The target is the NAD binding domain of a bacterial 6-phosphogluconate dehydrogenase family protein.

Target sequence: MQLGMIGLGRMGANIVRRVVKGGHECVVYDHNPDAVKALAGEDNTTGVSSLRELRDRLSAPRVVWVMVPAGNITTGVIKELAETLDSGDIVIDGGNTYYRDDITHAKLLSDKGIHLLDTGTSGACGAWSVATV

Starting minibinder: SLHDIIDWVIPWYEDEADEIVKKVKSAKERRKLRRVIKILARAGKKAMKTGRRQMVLVIIKTSSPEAKRAARRIARFFMRYVPGLRVRLRFQ

Co-folded model of the target and the binder:
């Protein structure tokens, strides 16, 4: 199966390598074309130069993992994904996104039938699980 | 499937966090920190597979400043990279 990865810093690149070693294929994007080039040489890894190309190289329902810095960069990527992906696609926000931004991002995507895998959707905070070590 | 991708990724997060543990000198403290990693990895996997926020308080019985620093780095790492995981630490 296929995974889209947006953001090819140390963590994003290592996730791609792990998933590909597991027998899957990745389509990878970063705003820095050198990061794409460095990773696109790996087996079962396809480098792209835009989010539209990312979408076109993935088969629906798509799974796209966002591993970019939290804040405005993540928001910009989510907004573009909302305009680019299709209904039934799934976005994983792997950044440390502030919870009110999670709600906004989830609404942007859900208005297009796109699913955000993030914590902002649960509403009321439940009890903390406690562990002692 | 998405669950399969999560099952391949969470062990990587455990391995990355263990690099922090390997630098801790005390074997006793390393064992505690590895238990912290397992607790956070389990909660993180649940958060990602269910889409529901997981909030975990970890109470760590240690007076070691090195272990406290390592525990904070481990918690920050998991919260940085696991969607839906919130971690709070207490030291006793």

All structures and effects on binding described here are computed, not measured.

The model says M55N leaves the interface with the target intact. In the binder's first strand, methionine lies against target C125, G126 and W128. Asparagine keeps the W128 contact and hydrogen-bonds to the G126 backbone. The main-chain bond to target S129 survives, which may matter more than the side chain. The starting design remains the incumbent.

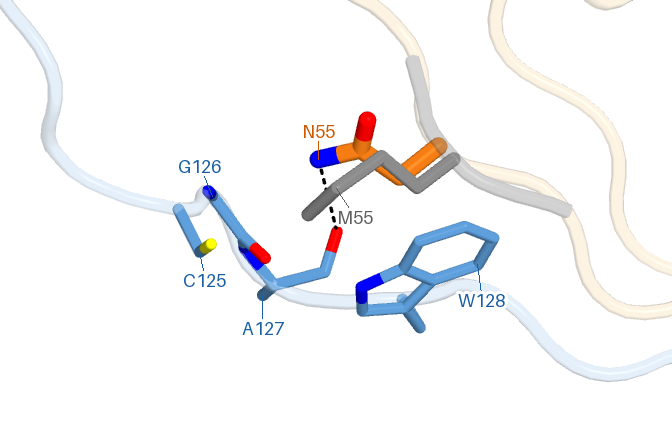
Binder M55N beside target C125, G126, A127 and W128, with the old side chain gray, the new one orange and target residues blue. The close-ups each come from a single predicted structure, whose polar contacts are dashed; the text counts only contacts that most of the models share.

Owing to G84Q, the complex is predicted to weaken. This binder loop glycine grazes target D118 and T119, whereas glutamine cannot be placed reliably. The loop may need glycine's small size or backbone freedom, though the uncertain structure leaves this open.

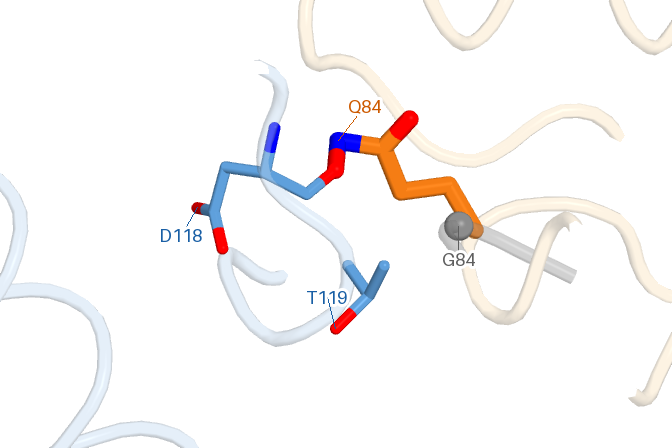
Binder G84Q with target D118 and T119.

For P11E, the prediction is that binding improves. Proline in the binder's first helix only brushes target R18, and glutamate makes no persistent contact in this mutant. Binder I5 and R53 also lose touch with target L3 and T119, respectively, so contacts do not explain the gain. Removing proline plausibly steadies the helix by restoring a backbone hydrogen-bond donor. This mutant becomes the incumbent.

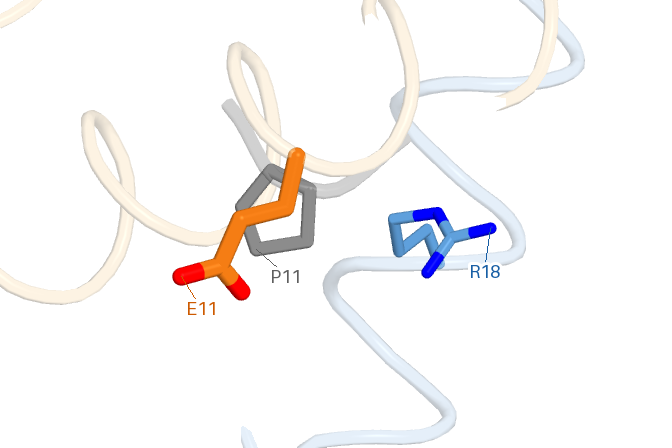
Binder P11E with target R18.

With Y81F, the binder is expected to hold the target less firmly. Either ring, projecting from the binder's third helix, rests on target M11 and M67, and the mutant even adds a backbone hydrogen bond between binder W8 and target R18. The tyrosine hydroxyl appears useful, but the contacts do not show why.

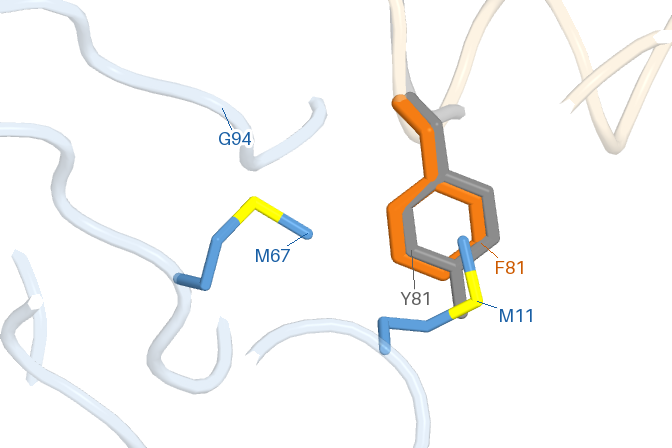
Binder Y81F with target M11, M67 and G94.

According to the model, W12E strengthens the interface. Tryptophan in the binder's first helix spreads across target M11, N14, I15 and R18. Glutamate keeps to N14 and R18, forming a salt bridge with the latter. Nearby, binder I5, I6 and E11 gain contact with target L3, W65 and R18, respectively, while binder W8 leaves target H24. Shedding the bulky indole may let the helix settle better, with charge pairing a possible further help. The incumbent is now P11E/W12E.

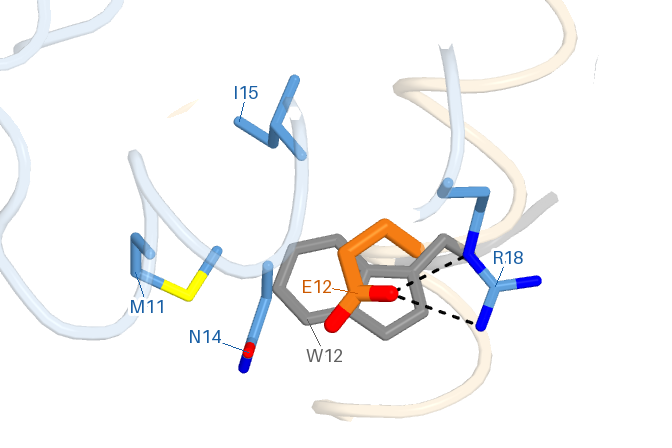
Binder W12E with target M11, N14, I15 and R18.

As a result of F77L, the modelled complex weakens. Phenylalanine in the binder's third helix reaches target M11, but leucine finds no lasting partner. Binder E12 gains contacts with target N14 and I15, while binder I6 loses target W65. The ring's reach, and its suitability as a partner for methionine, probably account for the difference.

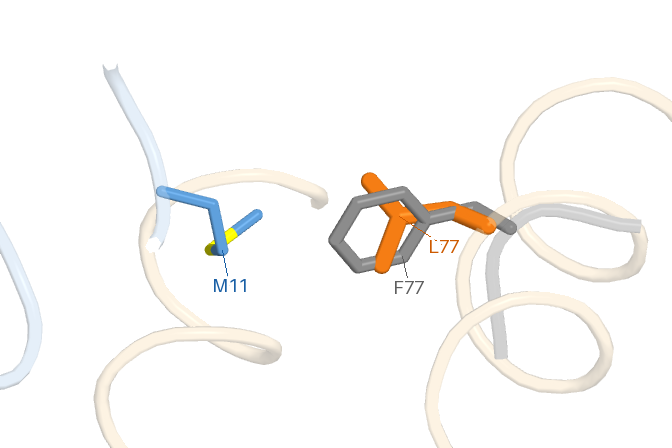
Binder F77L with target M11.

The takeaway for M55N, now on the P11E/W12E background, is that predicted binding holds steady. Asparagine again exchanges packing against target C125 for a hydrogen bond to the G126 backbone, retaining target W128 and S129. The trade appears even, and the incumbent keeps methionine.

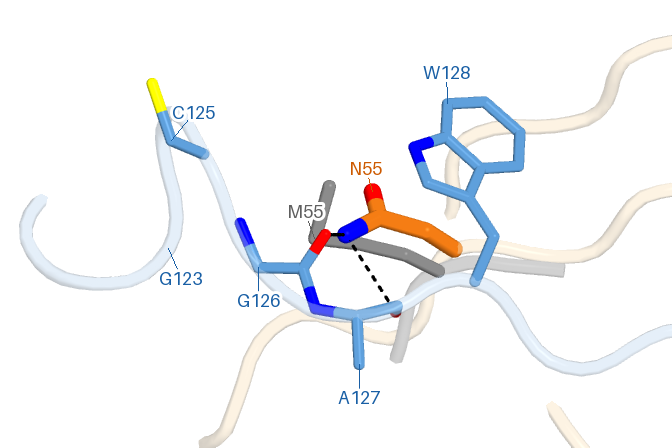
Binder M55N with target G123, C125, G126, A127 and W128.

With R35E, the binder is predicted to grip the target about as firmly. From the binder's second helix, either side chain leans on target V133, although the mutant loses the contact between binder I6 and target W65. Tolerance of a charge reversal suggests that the aliphatic stem, common to both residues, supplies the packing.

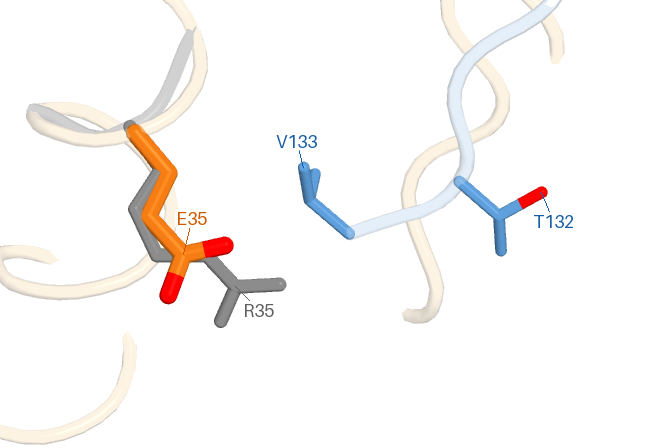
Binder R35E with target T132 and V133.

In the model, K61Q preserves the interface. Glutamine, like lysine, sits against target T132 and joins the binder's first strand to target V133 through a main-chain hydrogen bond. Neither interaction requires a positive charge.

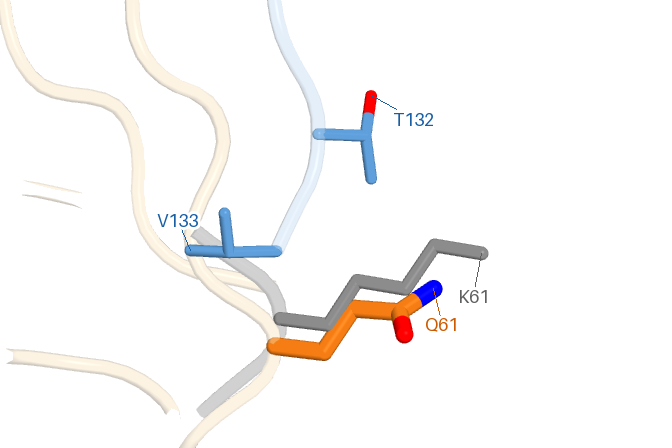
Binder K61Q with target T132 and V133.

Following K61E, the computed complex stays much as before. The same contacts with target T132 and V133 persist, and binder K32 now also touches V133. Positive, neutral and negative side chains thus fare alike, as expected if the backbone does most of the work. The incumbent retains lysine.

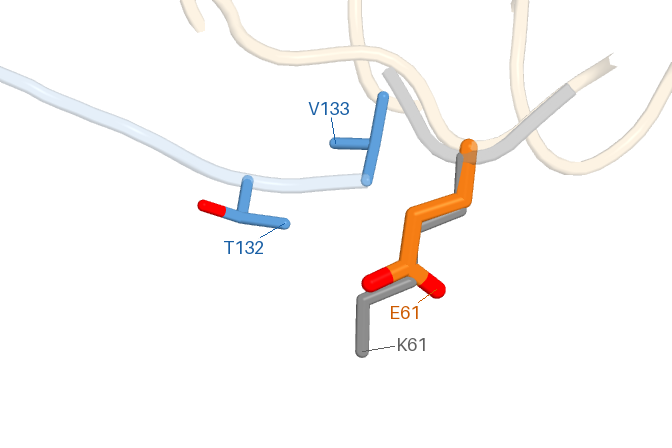
Binder K61E with target T132 and V133.

For W8L, the upshot is that predicted binding improves. Leucine in the binder's first helix meets the same target residues as tryptophan: R18, V19 and G22. Since the partners are unchanged, the reason must be inferred. A compact, helix-favoring hydrophobe may fit this face of the target helix better than a broad indole. The incumbent becomes W8L/P11E/W12E.

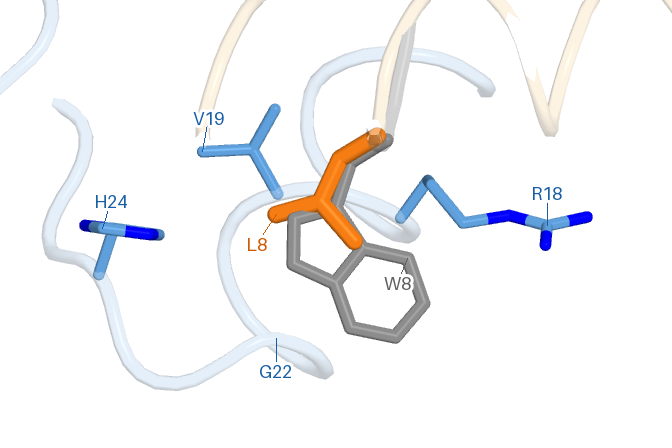
Binder W8L with target R18, V19, G22 and H24.

With R88K, the binder's expected hold on the target is about the same. Both long, cationic side chains extend from its second strand to lie against target W128, a familiar arrangement beside an aromatic ring. A backbone hydrogen bond between binder P83 and target T119 disappears without evident cost.

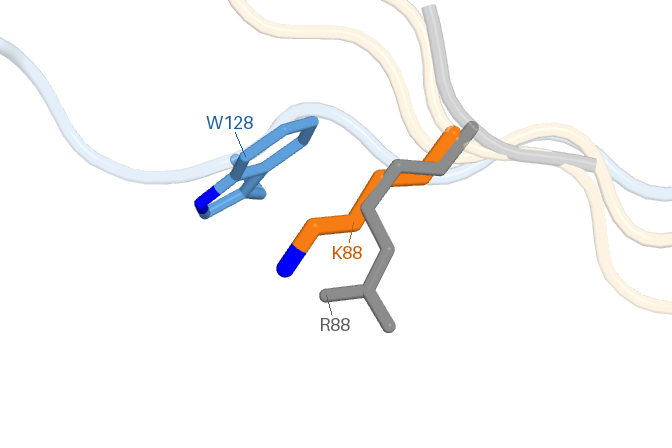
Binder R88K with target W128.

The model indicates that L8D weakens the interface. Where leucine nestles against target R18, V19 and G22, aspartate only skims these residues and H24. Binder R86 also loses target W128. Even with an arginine close by, this patch seems to call for nonpolar surface, which a short, strongly hydrated carboxylate cannot provide.

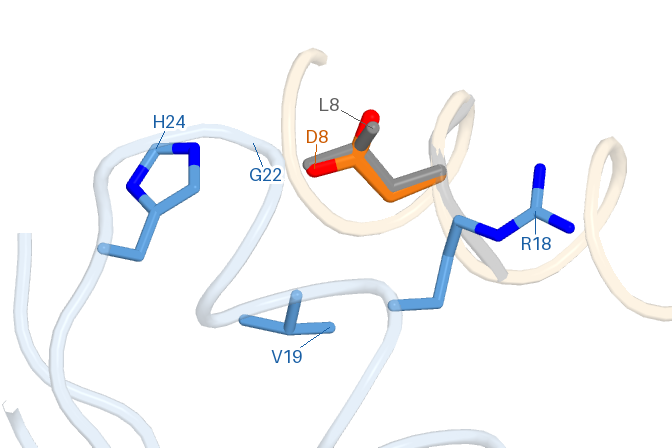
Binder L8D with target R18, V19, G22 and H24.

After M55F, the complex is predicted to remain about as stable. Phenylalanine keeps the contacts with target G126, W128 and S129. Both it and binder R53 gain main-chain bonds to target A127, and R53 touches target T119, but binder R86 and R88 part from target W128. Gains and losses may cancel, and the substitution is not retained.

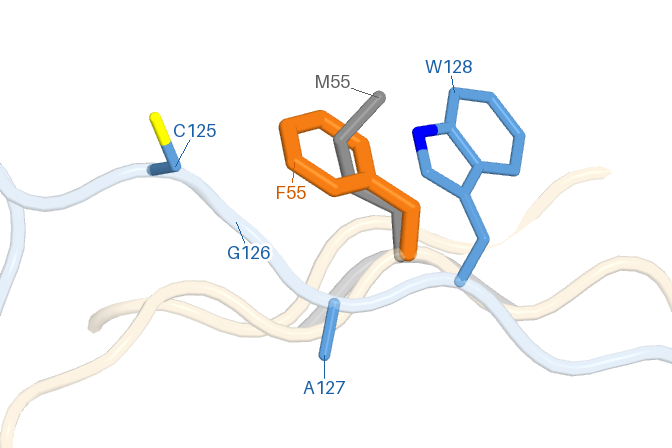
Binder M55F with target C125, G126, A127 and W128.

The takeaway for D15P is that computed binding deteriorates. Aspartate in the binder's first helix forms a salt bridge with target R18, whereas proline has no stable contact. Binder E12 loses its own bridge to R18, and a new contact between binder K32 and target V133 does not compensate. Lost charge pairing and helix distortion are both plausible causes, which this mutant cannot separate.

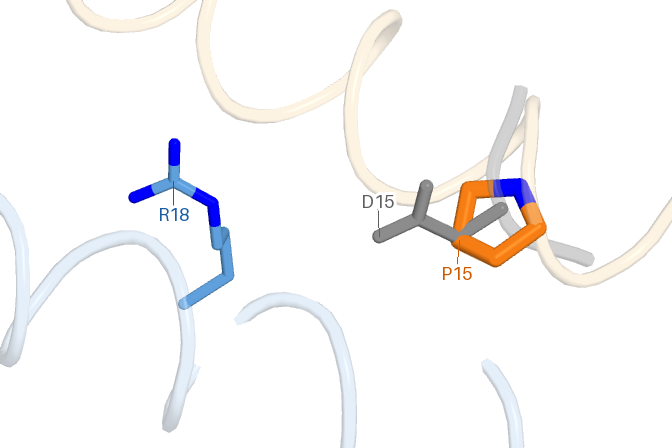
Binder D15P with target R18.

With S1G, the modelled binder holds on about as firmly. Its N-terminal residue makes only glancing contact with target M1 and H24 in either form, so removing the side chain probably sacrifices little.

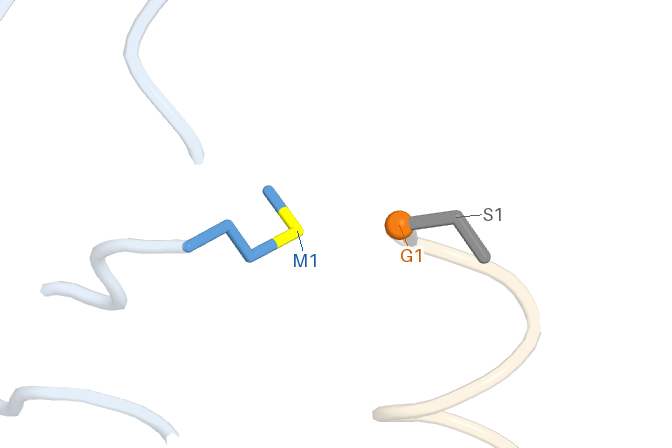
Binder S1G with target M1.

The model says L57F leaves the interface about as strong. This residue of the binder's first strand keeps its main-chain bonds to target S129 and A131 and its packing against V130, while the ring adds W128. Binder R53 and M55 gain backbone bonds to target A127, but binder M55, I59 and P83 lose contact with target G126, V130 and T119, respectively. The extra bulk seems merely to redistribute contacts.

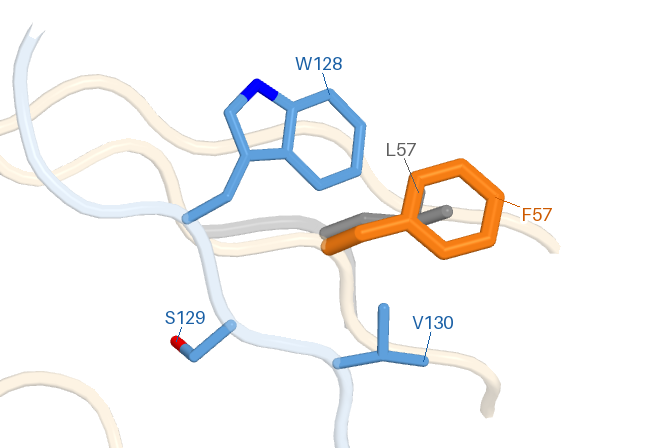
Binder L57F with target W128, S129 and V130.

Following E12H, the predicted complex stays about as strong as before. Histidine touches target N14 but gives up the packing and salt bridge with R18. Binder L8, E16 and P83 also lose contacts with target R18, N14 and T119, respectively. This tolerance suggests that W12E owes more to removing tryptophan than to adding a salt bridge. Glutamate stays in the incumbent.

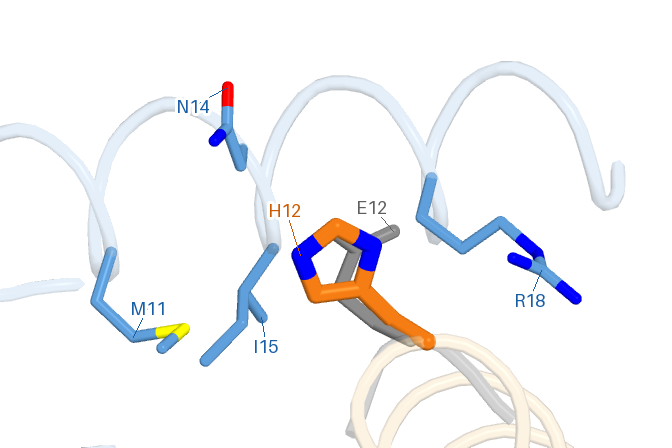
Binder E12H with target M11, N14, I15 and R18.

For R88E, the prediction is that binding holds steady. Glutamate rests against target W128, as arginine and lysine do. Attraction between a cation and the ring therefore seems unnecessary at this binder position.

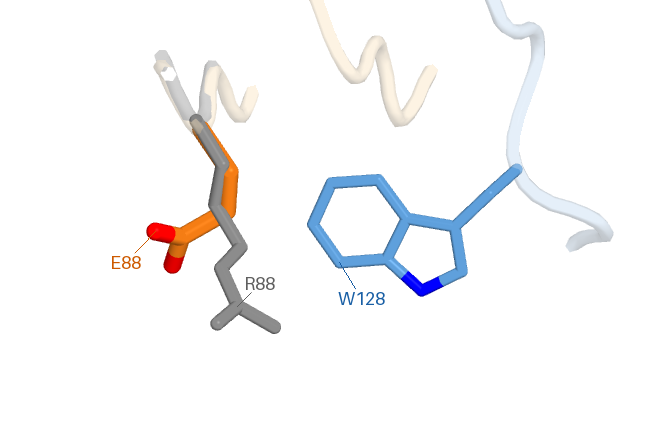
Binder R88E with target W128.

The best design overall is W8L/P11E/W12E, whose predicted interface is far better than that of the starting binder.

Final sequence: SLHDIIDLVIEEYEDEADEIVKKVKSAKERRKLRRVIKILARAGKKAMKTGRRQMVLVIIKTSSPEAKRAARRIARFFMRYVPGLRVRLRFQ

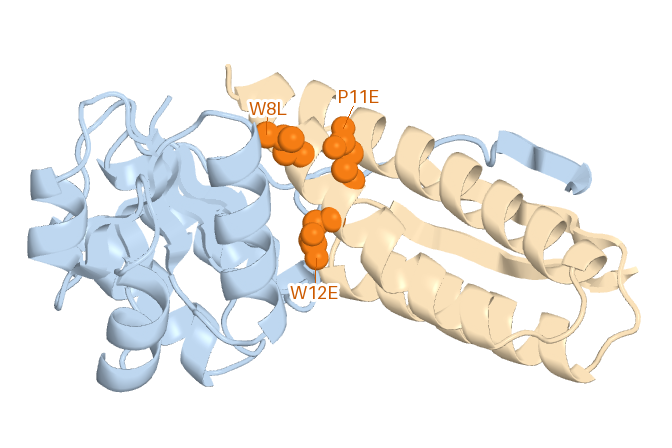
The final complex, with the target pale blue, the binder pale orange and the side chains from W8L/P11E/W12E as orange spheres.

The predictions favor a binder whose first helix brings nonpolar and acidic side chains to this target. Binder I5, I6, V9 and Y13 cover a hydrophobic surface that includes target M11, I15 and W65. Binder position 8 does best with leucine, ahead of bulky tryptophan or charged aspartate, and position 12 suits a polar residue smaller than tryptophan. In the final model, binder E11, E12 and D15 pair with target R18, and binder E16 with target R10. Proline is disfavored at binder positions 11 and 15.

The binder's first strand pairs with the target backbone from S129 to V133 through positions 55, 57, 59 and 61. The side chains tried at 55, 57 and 61 preserve that pairing and change little, and charge seems similarly unimportant at binder positions 35 and 88. The predictions are stricter around the binder's third helix and the loop after it. They favor keeping aromatic F77 and Y81 against target M11, with the tyrosine hydroxyl intact, and keeping glycine rather than the larger glutamine at binder position 84, beside target T119.